Q: The target is a MobA-like NTP transferase domain-containing protein from Actinomycetota: MSFVADTSVAIFAGGKSSRFGSPKINAKINETEFGSLIIKALKRAGFTDIALIGGDVEDSLRWGVDFIQDDYPESGPVGALLTAMKVCKTELLMTLPCDVPYIDEDTCRQLSKLGIGFDVRVARTDSAQWLCSTWRRSTCEAIEREFVSGERAIHEVIEKLNFEFVDLSSQALANINESHQLKHQPKST

The starting design is a 63-residue minibinder: MKLTPEEVARLAERSGFSEEDVRAVASVEEPEGRAAYMAFKERHGAEAYRRLLYLILEVERER

Modelled complex:
Amino acid sequence: MSFVADTSVAIFAGGKSSRFGSPKINAKINETEFGSLIIKALKRAGFTDIALIGGDVEDSLRWGVDFIQDDYPESGPVGALLTAMKVCKTELLMTLPCDVPYIDEDTCRQLSKLGIGFDVRVARTDSAQWLCSTWRRSTCEAIEREFVSGERAIHEVIEKLNFEFVDLSSQALANINESHQLKHQPKST
Amino acid sequence: MKLTPEEVARLAERSGFSEEDVRAVASVEEPEGRAAYMAFKERHGAEAYRRLLYLILEVERER
Repeated sequence: MSFVADTSVAIFAGGKSSRFGSPKINAKINETEFGSLIIKALKRAGFTDIALIGGDVEDSLRWGVDFIQDDYPESGPVGALLTAMKVCKTELLMTLPCDVPYIDEDTCRQLSKLGIGFDVRVARTDSAQWLCSTWRRSTCEAIEREFVSGERAIHEVIEKLNFEFVDLSSQALANINESHQLKHQPKST
Repeated sequence: MKLTPEEVARLAERSGFSEEDVRAVASVEEPEGRAAYMAFKERHGAEAYRRLLYLILEVERER
């Protein structure tokens, strides 16, 4: 049973395209874009089915991943999740926001290990990281019902399902939203 | 992506894919085009899809 092989990954690249500068996915650590860092970690972890949901199609080409235009622009992460679910061909769908540039291989693998009997596995650090989650494909209809009813908060959708937490590294899942939040990057080994 | 008929024909010739295939991949940014470009990827593979997409984007930049 290989969780990685059974998991498609959707990176939420859409939403606000810019707010005084370049999009978050294009912000850099040591000259490497957030999107590239996240995708490198995913590829090293063994994931091969990776897509940007929304964002810029040229970024998908530069990073060697698929591009899926968001079916529900301006509807937030629940719309992006539903878009990804509708194209998903694997049993599991893992979602990540674009502001976790320090994510590592082990965190990616651990997040994908959705337990038997659960619908969703959610990363937890000091708090729930609701956008860092792995979903069973069978949840698509429940997500759609919530979306059609007007729900736009991902945690509200998850809380109506049978979900579990996985405790993961707060350093790996640090959310970086502005340049002053960037940690000093030690020399790579 | 909005390609003229002449651009579609040139891309088909350069790439070795049909004009229908070029139009399918060019529709990648449109939700209604998803079925067509995903069918292309399934038939020809992800590498062919990315190569053709690269050529299409190159044409757009030349405008």

How does it sit on the target?

A: Binder helices 3 and 4 do most of the touching. On helix 3, P31, R34, Y37 and K41 line the target stretch from D66 to D71. On helix 4, R50, L53, Y54, L57 and R61 cover target V57, E58, L61 and G64. All structures and outcomes here are predicted, not measured.

Q: What does V28A+L57V+R61Y do?

A: It underperforms the starting parent by a wide margin in silico. In the parent, loop residue V28 only grazes the target, while L57 and R61 meet target E58, the latter through a salt bridge that tyrosine cannot make. The variant has no reliable pose, so its new contacts are unknown.

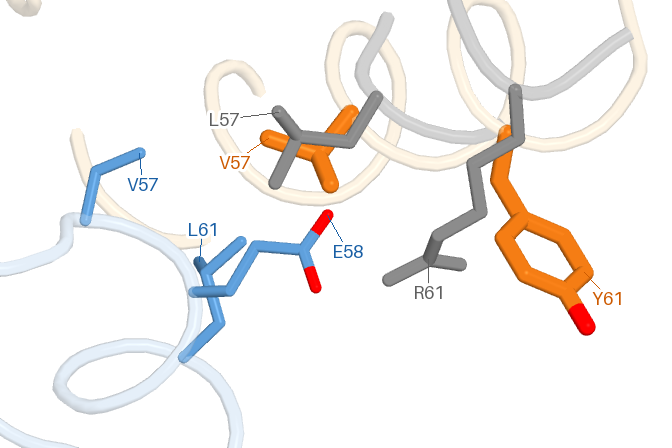
Binder L57V+R61Y beside target V57, E58 and L61, with old side chains gray, new ones orange and target residues blue. The close-ups each come from a single predicted structure, whose polar contacts are dashed; a bond that most other predictions lack is treated as absent in the text.

Q: And K41R+Y49G+L57Q?

A: It comes out far behind, with no dependable placement. Arginine keeps the charge that binder K41 offers target D66, but glycine may loosen helix 4, and glutamine puts a polar group where leucine rests against target E58.

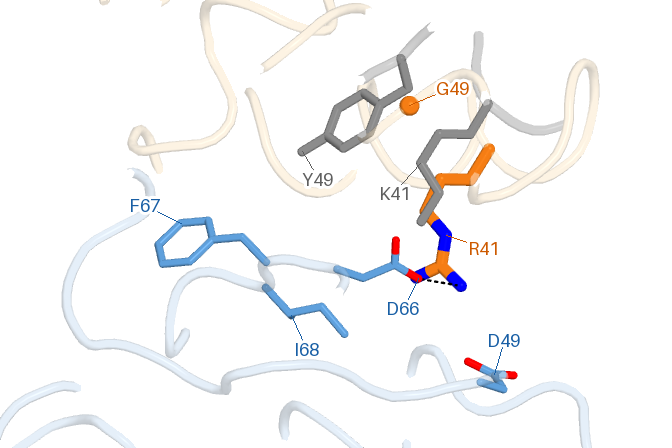
Binder K41R+Y49G near target D66, F67 and I68.

Q: How does E29H+M38V+L57R fare?

A: It underperforms heavily, and its pose is uncertain. The parent's E29 touches target V57 and makes a backbone hydrogen bond to target Q69, while its M38 brushes target V87. Disturbing these, or the packing against target E58, could be responsible.

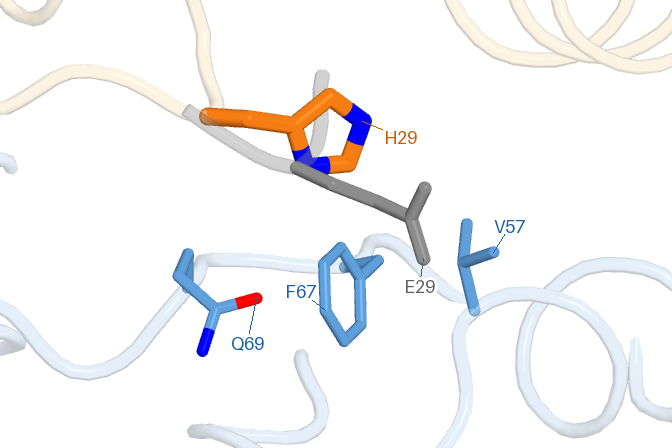
Binder E29H beside target V57, F67 and Q69.

Q: What about V28H+K41Y+R50L?

A: The prediction puts it far behind and cannot place it reliably. Tyrosine forfeits the salt bridge from binder K41 to target D66, and leucine may lack the reach that lays binder R50 across target L61 and G64.

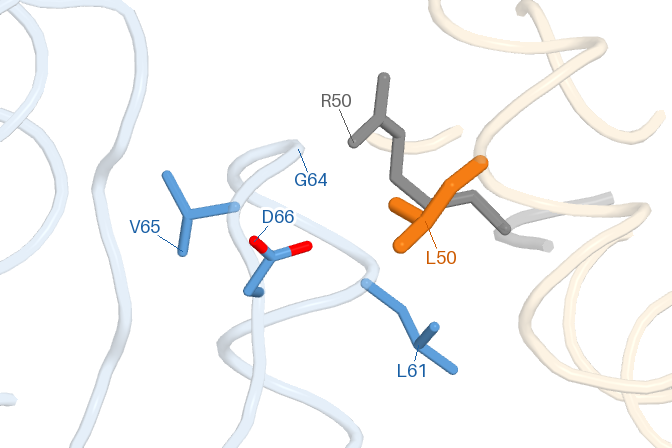
Binder R50L with target L61, G64, V65 and D66.

Q: What happens with E42D+H44V+V59T?

A: It outperforms the parent in silico and takes its place. These positions, on helices 3 and 4, have no lasting target contact before or after. Elsewhere, binder L57 picks up target V57 and binder Y54 loses its packing with target L61, but the contacts do not clearly explain the gain.

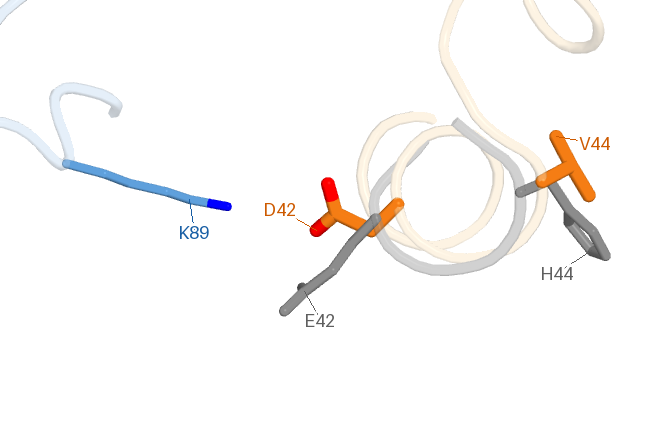
Binder E42D+H44V with target K89.

Q: From that parent, what does P31S+K41Y+D42E give?

A: A variant that comes out far behind, without a trustworthy pose. D42E merely restores the starting residue. The likelier costs are replacing the proline that rests on target Q69 and D71 and removing the lysine paired with target D66.

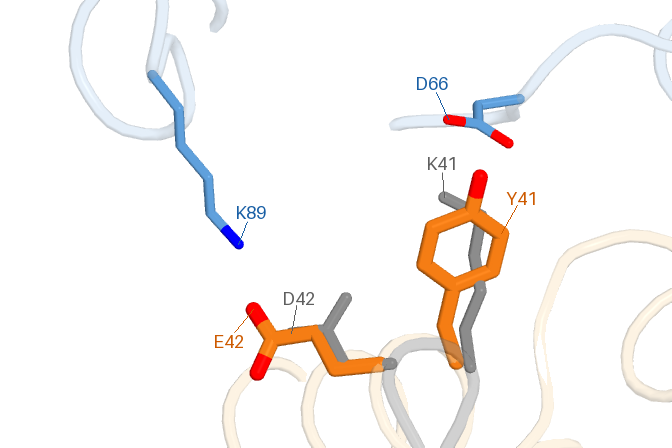
Binder K41Y+D42E, overlaid on the parent's pose, near target D66 and K89.

Q: And E29H+R34P+L57W?

A: It underperforms greatly, leaving the pose unresolved. Binder R34 ordinarily bonds to the backbone of target Q69, pairs with target D71 and leans on target V87. Proline cannot supply those polar bonds and may distort helix 3, while tryptophan may crowd target V57 and E58.

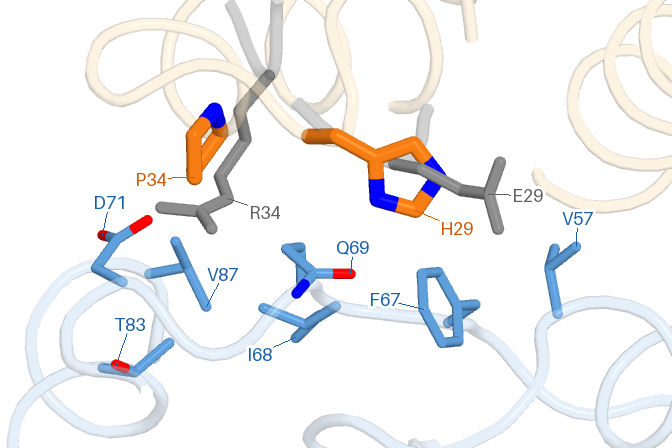
Binder E29H+R34P among target V57, Q69, D71 and V87.

Q: How about P31H+R50N+L53I?

A: This lands far behind, with no credible pose. In this parent, R50 also hydrogen-bonds to the backbone of target G64 and pairs with target D66, which short, neutral asparagine is unlikely to match. The other edits reshape packing residues, so the cause remains open.

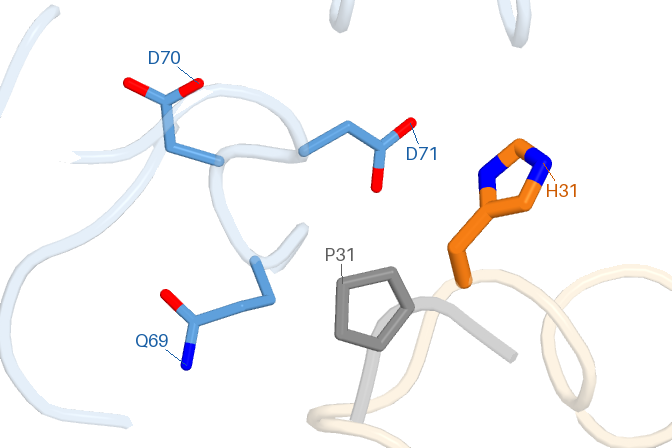
Binder P31H beside target Q69, D70 and D71.

Q: What does E29G+R50A do?

A: It underperforms by a large margin in silico. Binder G29 only skims target F67 and Q69, without the former hydrogen bond, perhaps because glycine loosens the loop. Binder A50 scarcely reaches target L61 and loses target G64, V65 and D66. Either loss could matter.

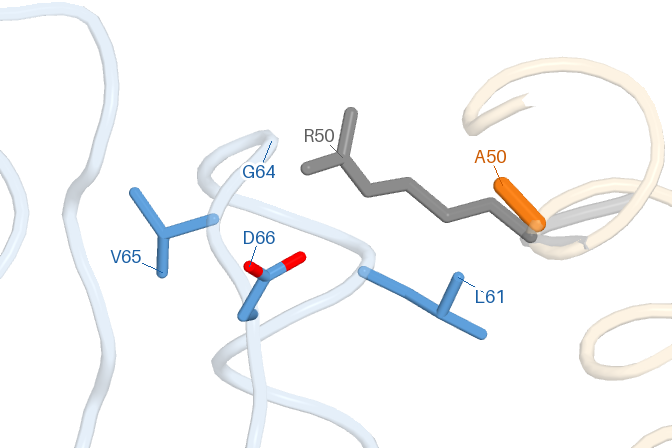
Binder R50A with target L61, G64, V65 and D66.

Q: And V28M+K41H+L53M?

A: It falls far behind, and no pose is convincing. Histidine, being mostly neutral, is probably a poor partner for target D66. The longer methionines may also upset the fit of binder V28 and L53 against target V57.

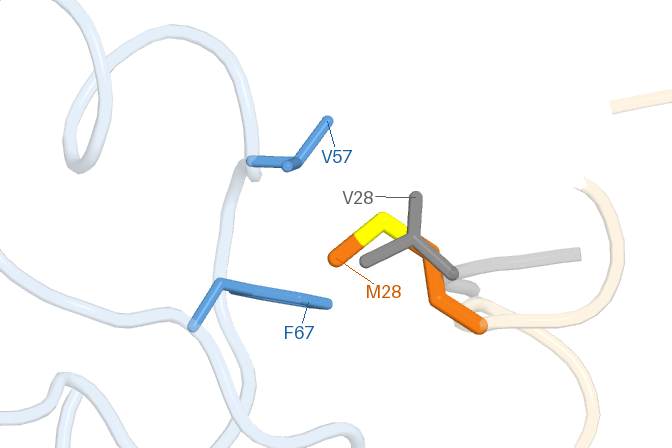
Binder V28M near target V57 and F67.

Q: What comes of R34K+Y37M?

A: It strongly underperforms the parent. Binder K34 keeps the bonds to target Q69 and D71 but trades target V87 for I68. Binder M37 has no hydroxyl for the backbone of target F67. Added packing between binder K41 and target D66 apparently cannot compensate.

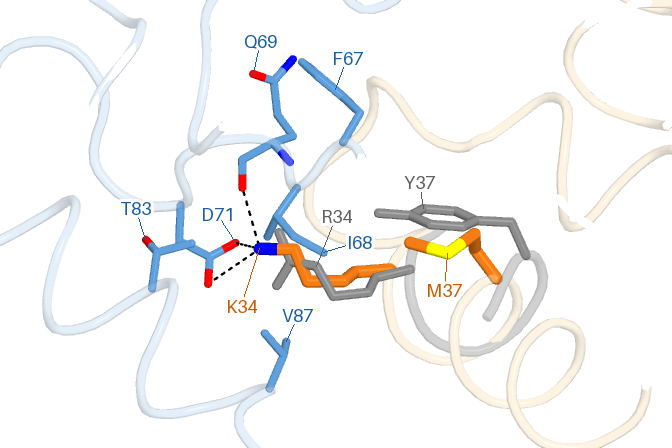
Binder R34K+Y37M among target F67, I68, Q69, D71 and V87.

Q: How does P31A+R50K+L57M compare?

A: It comes out behind in the prediction. Binder M57 adds target L61, but binder A31 loses target Q69 and binder L53 loses target V57. Binder K50 retains only target L61, suggesting that positive charge alone does not reproduce arginine's contacts.

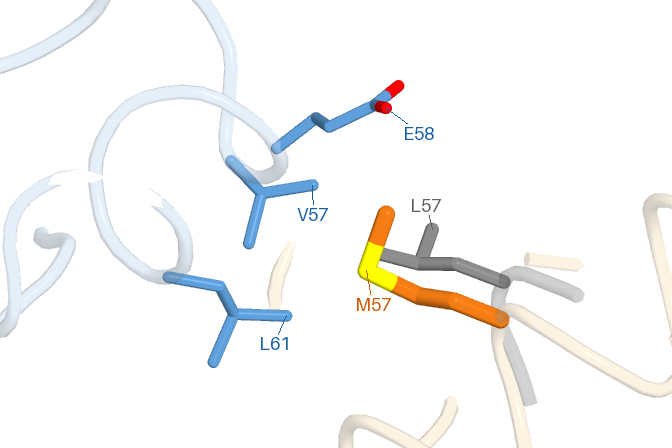
Binder L57M against target V57, E58 and L61.

Q: And K41D+L53F+R61Y?

A: It underperforms the parent severely, with no settled pose. Where lysine pairs with target D66, aspartate would bring a like charge. Tyrosine gives up the salt bridge to target E58, and phenylalanine may crowd target V57 and L61, against which leucine fits.

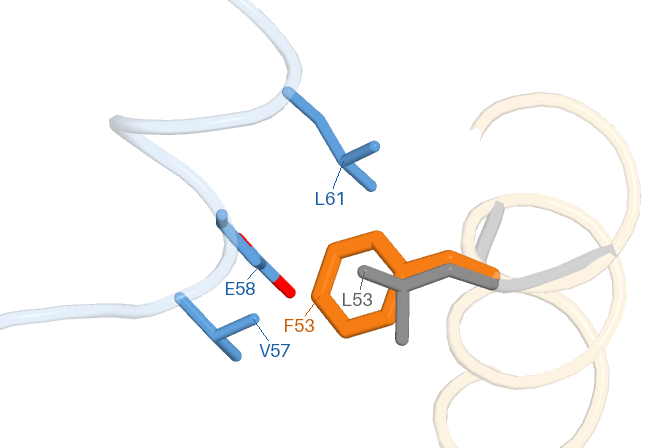
Binder L53F, overlaid on the parent's pose, near target V57, E58 and L61.

Q: What about L57V+R63Q?

A: It comes out ahead and becomes the parent. The binder's new V57 sits on target E58 and L61, whereas leucine sits on target V57 and E58. Binder position 63 has no persistent contact either way, so the valine's fit is a plausible but unproven cause. The gain comes although binder Y37 loses its hydrogen bond to target F67. L57V also appears in the very first variant, so a poor combination does not rule out each of its edits.

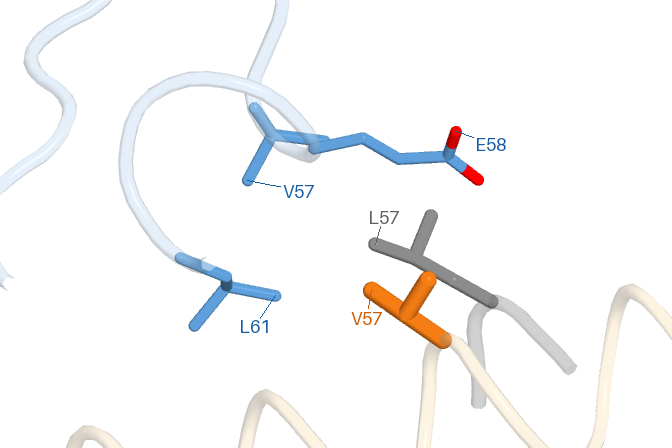
Binder L57V against target V57, E58 and L61.

Q: How does P31R+L53M fare?

A: It comes out far behind. Binder M53 keeps leucine's contacts with target V57 and L61. Binder R31 exchanges packing on target Q69 for a salt bridge to target D71, but nears the positive target K86, so repulsion may offset the new pair.

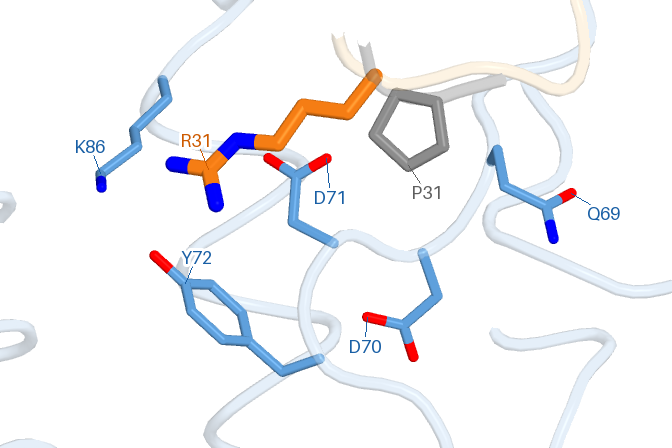
Binder P31R with target Q69, D71 and K86.

Q: And D42N+Y54F+R61Q?

A: It underperforms in silico. The salt bridge that this parent's D42 makes with target K89 disappears, and the one from binder R61 to target E58 becomes a hydrogen bond. Either ring at binder position 54 just brushes target L61, which points toward the lost charges.

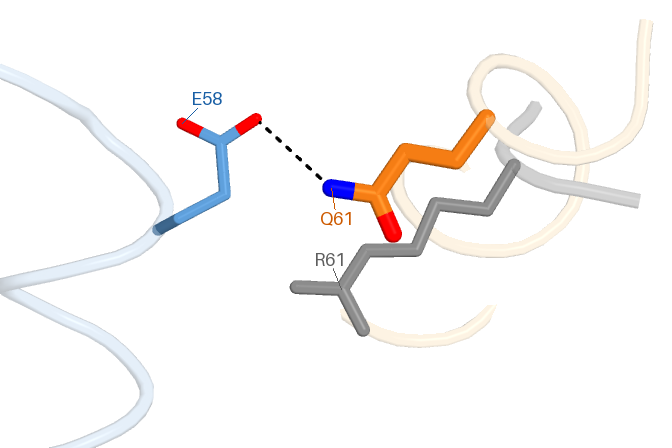
Binder R61Q beside target E58.

Q: What does Y54A+E60V+E62A do?

A: It outperforms the parent and replaces it. Binder A54 nestles against target L61, which the parent's tyrosine only grazes, so a small side chain may let helix 4 sit closer. The other positions make no sustained target contact, though removing their negative charges could also help.

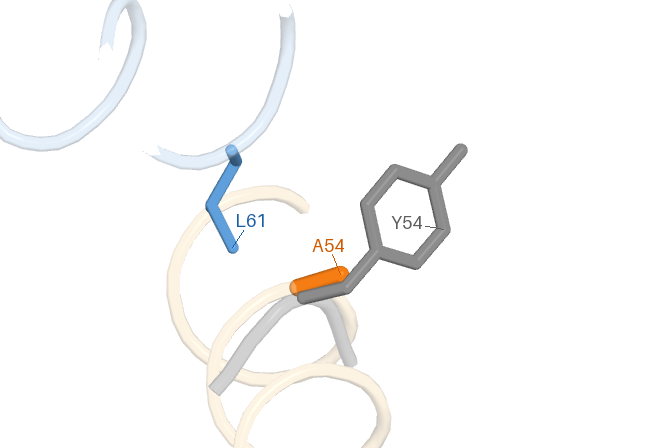
Binder Y54A beside target L61.

Q: How about R50E+L53H+V57A?

A: The prediction leaves it far behind, with no firm placement. Glutamate reverses the charge facing target D66, while histidine and alanine probably weaken the hydrophobic cover over target L61.

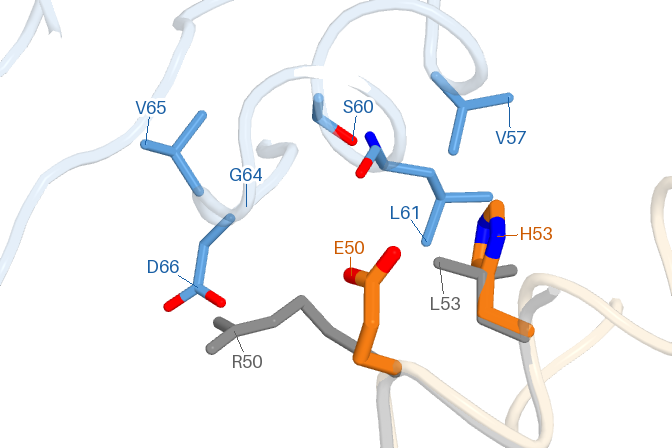
Binder R50E+L53H, overlaid on the parent's pose, near target V57, L61 and D66.

Q: Which design is best overall?

A: The one carrying E42D+H44V+Y54A+L57V+V59T+E60V+E62A+R63Q comes out far ahead of the start, with a confidently predicted interface: MKLTPEEVARLAERSGFSEEDVRAVASVEEPEGRAAYMAFKDRVGAEAYRRLLALIVETVRAQ

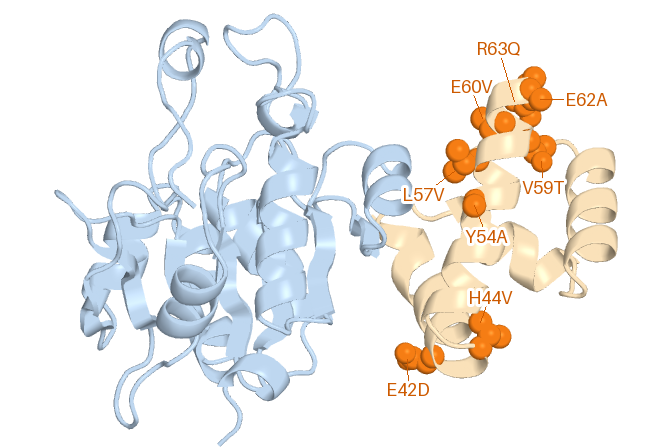
The final complex, with the target pale blue, the binder pale orange and side chains that differ from the start as orange spheres.

Q: What does this target want from a binder?

A: The predictions favor positive partners for its acidic residues: binder R34 for target D71, binder K41 and R50 for target D66, and binder R61 for target E58. They favor compact hydrophobic side chains, binder L53, A54 and V57, around target L61. Binder P31 and the E29 backbone meet target Q69, while binder R34 and M38 cover target V87.

Because the edits come in groups, these preferences are inferred. The predictions disfavor removing or reversing those positive charges, swapping binder R34 or R50 for lysine, replacing binder P31, and putting a ring at binder position 53.